Mutating a nanobody against a bacterial MIP18 family-like domain

Our target is a bacterial MIP18 family-like domain-containing protein: MDQNDPKADIIEALKQVYDPEIPVNIHDLGLIYDIDVDDGGKARILMTLTAPACPVAGILPGQVEQAAKAVEGISDAEVELVWDPPWSQERMSEEARLQLGLM

And here is the nanobody we start from: QVQLVESGGGLVQAGDSLTLSCAASGRTDRIVAFGWFRQHPGKEREFVASIDVETGSTYYADSVKGRFTISRDDVKNMVYLQMNSLKPEDTAVYYCAAFAALSPYPPGKYEDYWGQGTQVTVSS

Structure prediction before any mutation:
Amino acid sequence: MDQNDPKADIIEALKQVYDPEIPVNIHDLGLIYDIDVDDGGKARILMTLTAPACPVAGILPGQVEQAAKAVEGISDAEVELVWDPPWSQERMSEEARLQLGLM
Amino acid sequence: QVQLVESGGGLVQAGDSLTLSCAASGRTDRIVAFGWFRQHPGKEREFVASIDVETGSTYYADSVKGRFTISRDDVKNMVYLQMNSLKPEDTAVYYCAAFAALSPYPPGKYEDYWGQGTQVTVSS
């Protein structure tokens, strides 16, 4: 019986990854669109960014890959950047919007 | 301190290929990623491609996937952008960027360095 879920462990790791310009972790920002872990421990992560103009595009996908690879039971991680559907403020958690003064 | 110098820009025709180069110098030991960005006239700068220094993983904007390839020469601290099947909408100033990790605390913080830019013009 497995008490740990690799997907849930990846989500917890991603809560420690922050957007360099927005003081909210990328999970609560709504940047992670999908996480899949196959039977061999390979993670596939679909993510977006708040805007294509932001320099975070140069660093954030690599940080996500490294955070996922550090999770026990994950043998490899592949991150894909997508811009459709586009990110919007509605994707942020209510807690994140409160933290940023948007409520 | 990191210094970046781009080269290889120019005027080409639609369908042509072009290779941009970026020479990195200075304190390059903390660089964790390199990238290419571009700025169209009257628009804000946009992401084109990036490469992770440790893993070699590459990431691309949708508009260039399949046409552009970022690569790096580890020994020479050179970063390249191979641009194939160029279109007039690729006309822009292209900037090389380097992202240096600040100390391990706080995680996720970086310092970014930028080159002067090189003009790429694609005529129809």
């Amino acid at each position: 019986m497995d008490q740990n879920d690799p997907k849930a462990d990846i989500i917890e790791a991603l809560k420690q990854v922050y957007d360099p310009e927005i003081p909210v972790n990328i999970h609560d920002l709504g940047l992670i669109y999908d996480i899949d872990v196959d039977d061999g421990g390979k993670a596939r992560i679909l993510m977006t960014l708040t805007a294509p103009a932001c320099p975070v595009a140069g660093i954030l996908p690599g940080q996500v890959e490294q955070a996922a690879k550090a999770v026990e039971g994950i043998s490899d991680a592949e991150v894909e950047l997508v811009w459709d559907p586009p990110w919007s403020q509605e994707r942020m958690s209510e807690e994140a919007r409160l933290q940023l003064g948007l409520m | 301190q990191v210094q970046l110098v781009e080269s290889g820009g120019g005027l080409v025709q639609a369908g042509d290929s072009l290779t941009l180069s970026c020479a990195a110098s200075g304190r390059t030991d903390r660089i964790v990623a390199f990238g290419w960005f571009r700025q169209h006239p009257g628009k804000e700068r946009e992401f084109v491609a990036s490469i992770d220094v440790e893993t070699g993983s590459t990431y691309y904007a949708d508009s260039v996937k399949g046409r552009f390839t970022i690569s790096r020469d580890d020994v020479k601290n050179m970063v390249y952008l191979q641009m194939n099947s160029l279109k007039p909408e690729d006309t822009a100033v292209y900037y090389c960027a380097a992202f240096a990790a600040l100390s391990p605390y706080p995680p996720g913080k970086y310092e970014d360095y930028w080159g002067q830019g090189t003009q790429v013009t694609v005529s129809s």

The site centres on a target helix running through P55, G58, I59, G62 and E65, flanked by a strand carrying V79 and L81 and a loop carrying P20. The nanobody covers it with its binding loops, the CDRs, and with framework residues F37, F47 and W114. Numbering is sequential along each chain, with no antibody scheme.

Every structure and binding effect here is a model's prediction, with nothing measured. Each design mutates the best binder so far, which I call the working design, and is compared with it.

We begin in CDR2, where T55→D renders the binder less potent in the prediction. The threonine only grazes target E65, Q66 and K69. Aspartate puts a negative charge near E65, and that repulsion probably explains the loss.

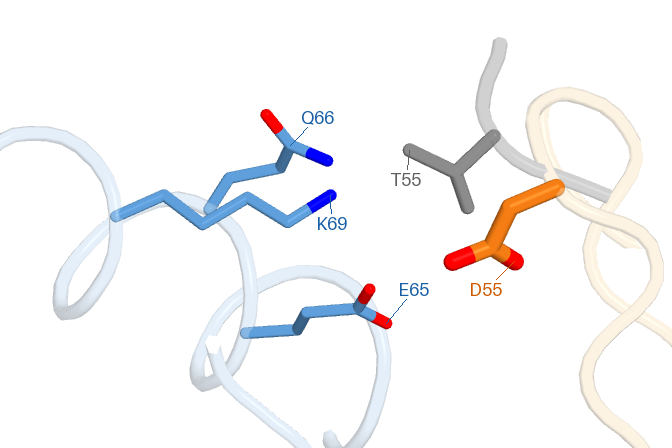
T55→D near target E65, Q66 and K69, with the old side chain gray, the new one orange and target residues blue. Here and below, any dashes link polar atoms that lie close in one sampled model; a bond that most other predictions lack is treated as absent in the text.

On the matter of S50→T with Y59→T, both in CDR2, predicted binding suffers badly. Binder S50 sits against target G58, while Y59 lies on target P61, G62 and V79 and hydrogen bonds to E65. The variant has no reliable pose. Losing the ring or crowding the glycine could each be responsible.

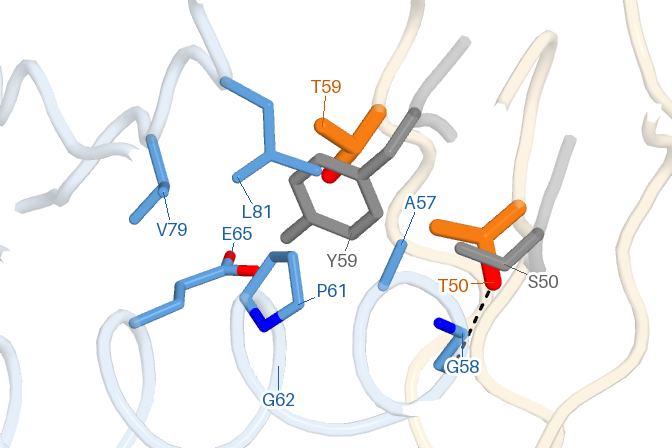
Y59→T and S50→T beside target G58, P61, G62, E65 and V79.

What V32→I, S57→D and Y110→R do to modelled binding is reduce it sharply, leaving no trustworthy pose. Binder V32 in CDR1 touches target I59, S57 hydrogen bonds to target E65, and Y110 in CDR3 rests on target P20 and I59. An acid beside a glutamate and a charge on a greasy patch both look unfavorable, but we cannot separate the effects.

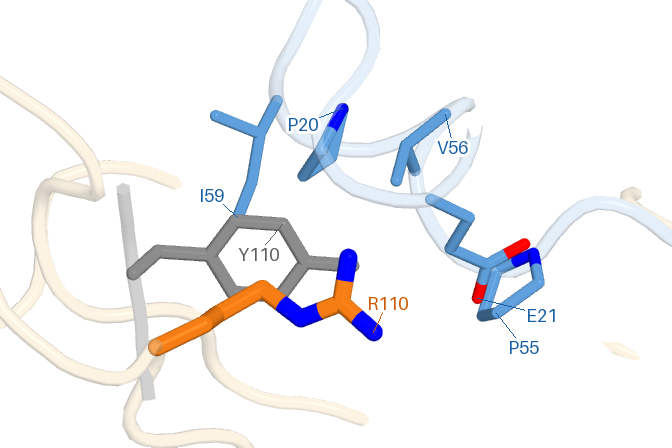
Y110→R near target P20, V56 and I59.

Basically, Y59→I pushes predicted binding far downward, and the model cannot settle on a complex. Isoleucine is hydrophobic, but offers neither a flat face for target P61 and G62 nor a hydroxyl for E65. Greasiness alone seems insufficient here.

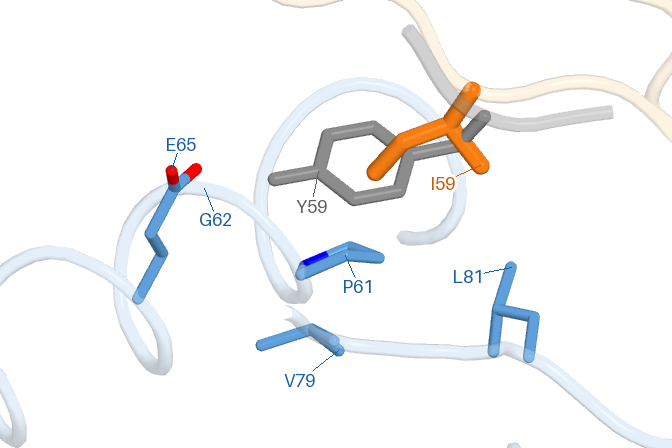
Y59→I with target P61, G62, E65 and V79.

As a variant of the working design, D52→T is expected to be about equally effective. This CDR2 aspartate brushes target G62 and Q66, and threonine brushes only G62, so little contact is at stake.

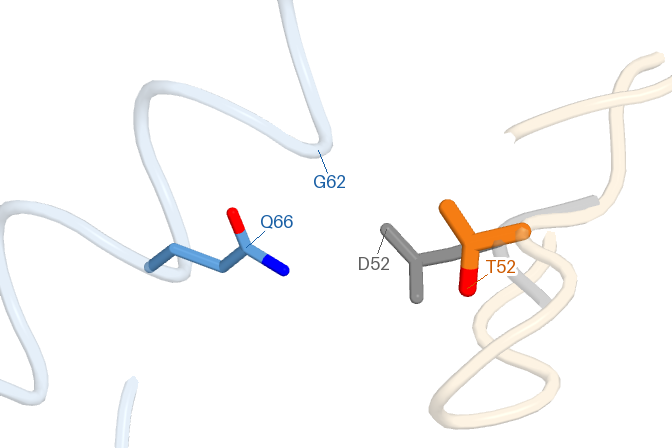
D52→T beside target G62 and Q66.

The way I see it, G108→L in CDR3 is a non-event for computed binding. Glycine just skims target P20 and Q63, while leucine leans on Q63. A polar glutamine may offer leucine little reward, and the starting sequence remains our working design.

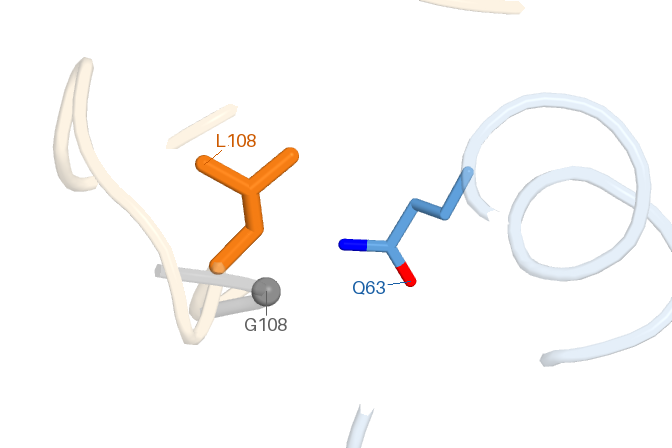
G108→L beside target Q63.

Y59→W renders the binder more potent, by prediction. Tryptophan keeps the contact with target P61 and G62, reaches L81, and trades the hydrogen bond to E65 for one to the backbone of V79. Its broader ring, with an NH donor, plausibly bridges helix and strand better. We carry W59 forward.

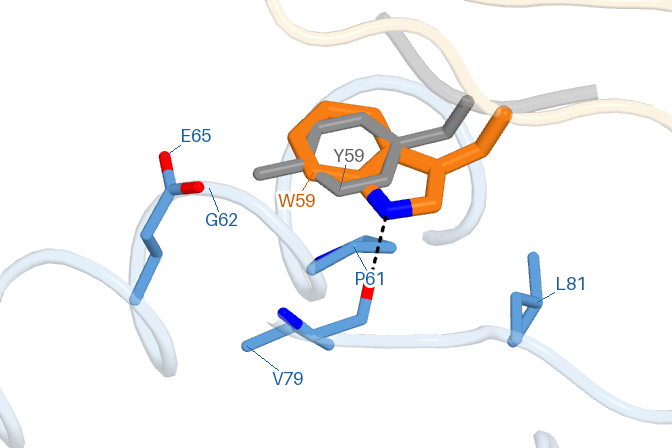
Y59→W among target P61, G62, E65, V79 and L81.

With W59→H, G108→S and Y110→E together, predicted binding suffers heavily, and no dependable pose emerges. Histidine shrinks the ring over target P61 and G62, while glutamate replaces a tyrosine lying on nonpolar target P20, V56 and I59. Either seems a likelier cause than the serine at peripheral position 108.

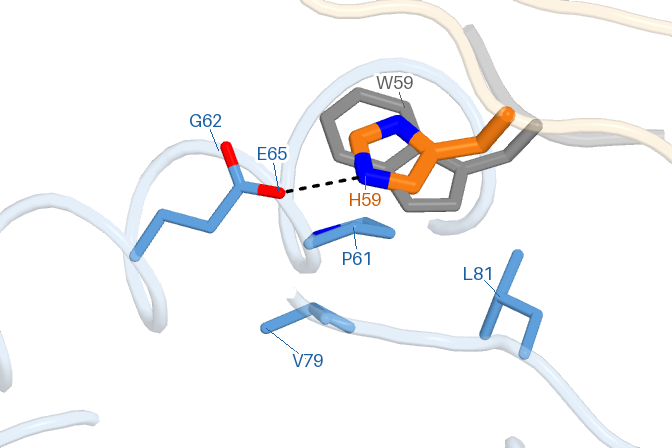
W59→H among target P61, G62, E65, V79 and L81.

What the combination of S57→T, W59→Y and Y110→M does to computed binding is cut it severely, again without a credible pose. Tyrosine at 59 is workable in the starting binder, so I suspect the others contribute. Threonine adds a branch beside target E65, and methionine removes the ring from target P20 and I59.

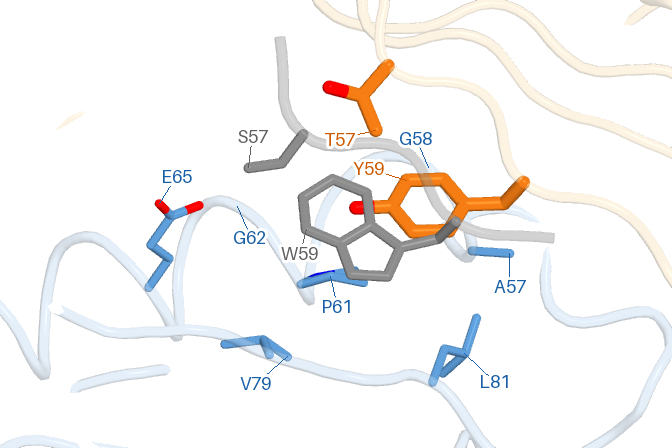
W59→Y and S57→T near target P61, G62, E65, V79 and L81.

K109→D pushes predicted binding basically nowhere. Neither side chain at this CDR3 position holds a steady contact with the target, which fits the indifference to charge reversal. We keep the lysine.

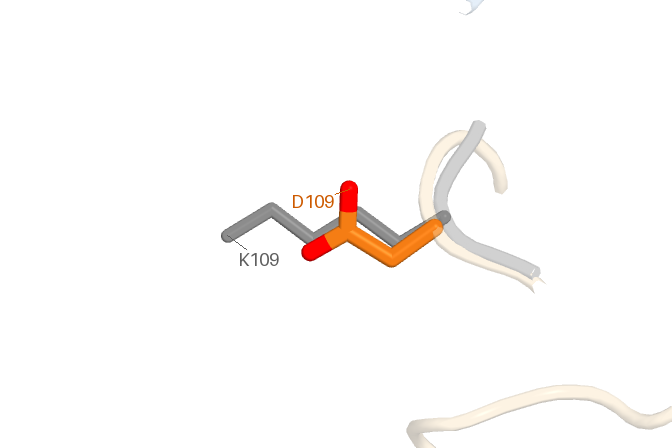
K109→D, with no target residue near enough to draw.

As a variant of the working design, W59→M is a far weaker binder in the model, with no convincing pose. Flexible methionine cannot reproduce the flat surface on target P61 and G62, or the hydrogen bond to the V79 backbone. As with isoleucine, the missing ring is the likely problem.

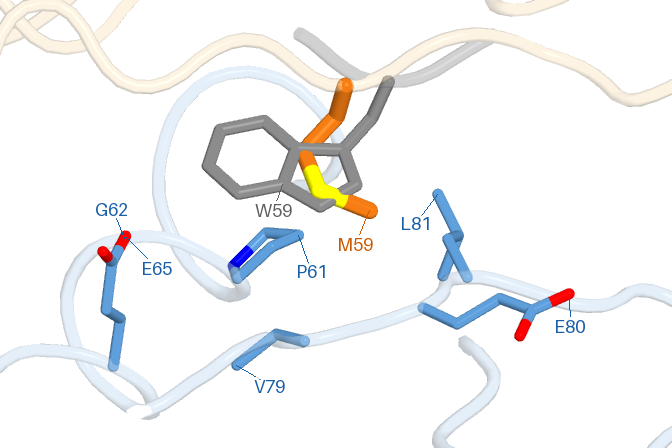
W59→M among target P61, G62, E65, V79 and L81.

As I read it, D52→L with F99→Y is a predicted gain for binding. Leucine removes a negative charge near target E65 and settles against G62 and Q66. In CDR3, tyrosine keeps phenylalanine's contacts with target P55, G58 and I59 and adds a hydrogen bond to the P55 backbone. Binder V32 loses touch with target I59. Either mutation could drive the gain, and both join the working design.

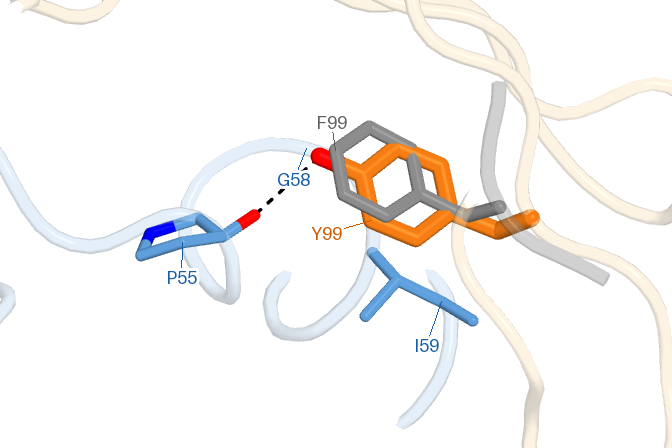
F99→Y against target P55, G58 and I59.

F34→L with S57→Y renders the binder much less potent in the calculation. Binder F34 in CDR1 only skirts target G58, and S57 supplies a hydrogen bond to target E65. With no reliable pose for the pair, we cannot see what replaces those contacts.

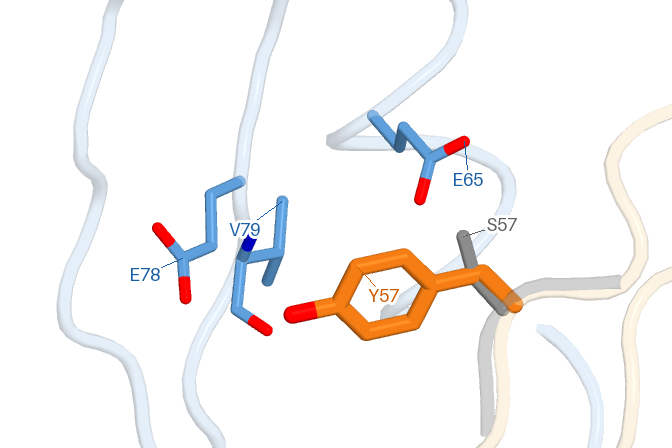
S57→Y near target E65, E78 and V79, with the variant laid onto the earlier design's pose.

As for S57→Y alone, predicted binding suffers greatly. The ring lies on target G62 and E65, giving up serine's hydrogen bond. Binder F47 loses its backbone hydrogen bond to target P52 and its contact with W83, and binder E54 loses its bond to target Q66. New contacts, from binder F47 and S50 to target G58 and from binder P107 to target Y18, apparently do not compensate.

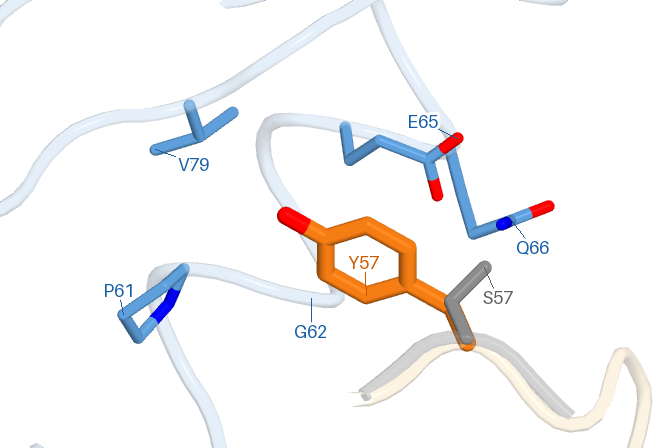
S57→Y near target G62, E65 and V79, with the old binder laid onto the new pose.

What S57→Y, K109→R and E111→D together do to predicted binding is improve it. This time Y57 rests on target E65 and hydrogen bonds to the V79 backbone. Binder F47 and E54 lose the same contacts as before, while F37, F47 and S50 gain contacts with target G58. Neither 109 nor 111 steadily touches the target, before or after, so the contacts do not explain how they change the tyrosine's fate. They may act through the shape of CDR3. All three are carried forward.

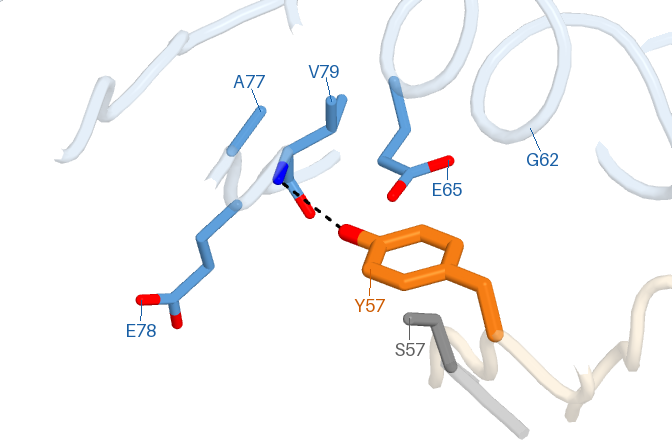
S57→Y near target G62, E65, E78 and V79.

Basically, F34→L drives modelled binding steeply downward, and the pose becomes uncertain. Binder F34 now has no steady target contact, so the interface offers no direct explanation. Its ring may support the nanobody's own structure.

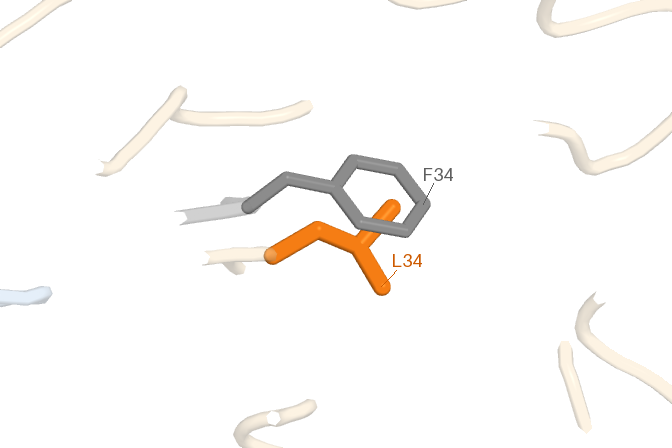
F34→L, with no target residue near enough to draw.

The variant carrying Y57→K and Y99→I is predicted to be a much weaker binder. Lysine forms a salt bridge with target E65, but both tyrosines' backbone hydrogen bonds disappear, and isoleucine touches target P55 and I59 without G58. The pose shifts: binder F37 and F47 leave target G58 and binder E44 leaves target A53, while F47 regains target P52 and W59 returns to target V79 and L81. An attractive charge pair is evidently no guarantee.

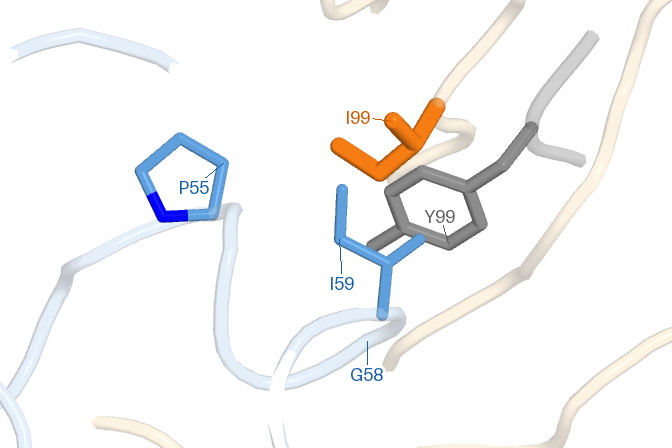
Y99→I against target P55, G58 and I59.

To my eye, R30→S in CDR1 with P106→S in CDR3 is a loss for predicted binding. Neither position holds a target contact before or after, and binder Y57 even gains one with target G62. The contacts leave this unexplained, though losing proline could loosen the loop.

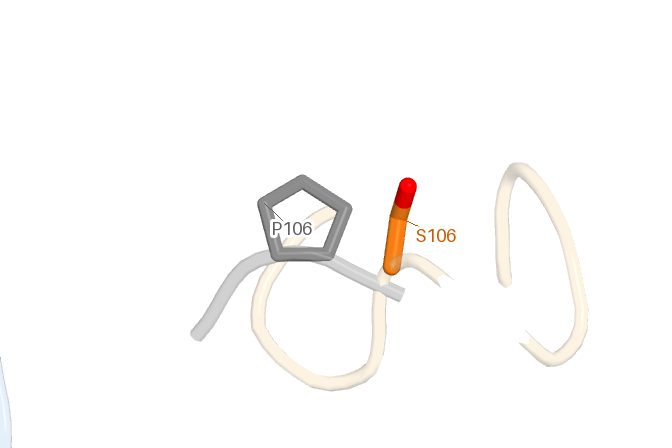
P106→S, with no target residue near enough to draw.

A33→V, W59→I and Y99→L render the binder far less potent in the model, with no dependable pose. Binder A33 in CDR1 just grazes target G58 and I59. W59 by now lies along target G58, I59, P61 and G62 and hydrogen bonds to the A57 backbone, while Y99 bonds to the target's P55 backbone. Removing both rings and their donors probably hurts, though the valine may contribute.

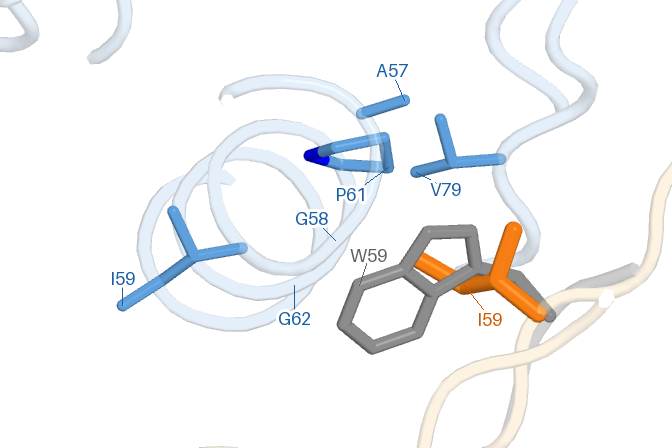
W59→I near target A57, G58, I59, P61 and G62, with the variant laid onto the earlier design's pose.

The best design overall therefore carries D52→L, S57→Y, Y59→W, F99→Y, K109→R and E111→D. It is predicted to bind far better than the start, with moderate confidence in its interface: QVQLVESGGGLVQAGDSLTLSCAASGRTDRIVAFGWFRQHPGKEREFVASILVETGYTWYADSVKGRFTISRDDVKNMVYLQMNSLKPEDTAVYYCAAYAALSPYPPGRYDDYWGQGTQVTVSS

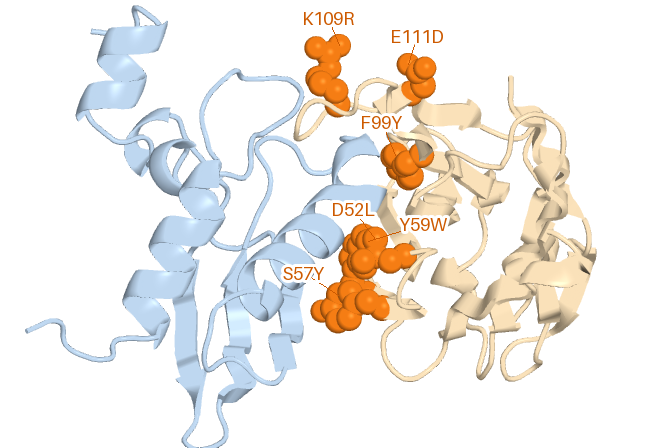
The final complex, with the target pale blue, the binder pale orange and side chains that differ from the start as orange spheres.

So what does this target want? The predictions favor aromatic rings laid on its helix, especially rings that can donate a hydrogen bond to its backbone. Binder position 59 prefers tryptophan, tolerates tyrosine, and fares badly with isoleucine or methionine. Tyrosine at 99 covers target P55, G58 and I59, alongside leucine at 52 on target G62 and Q66. Y110 covers target P20 and I59, although it is only ever replaced along with other mutations. Binder F37, F47, S50 and W114 complete the surface around target P55 and G58. Tyrosine at 57 is favored only in the company of R109 and D111.

The predictions argue against adding negative charge near target E65, trading the interface rings for aliphatic or charged side chains, and shrinking binder F34, even though it makes no steady contact with the target.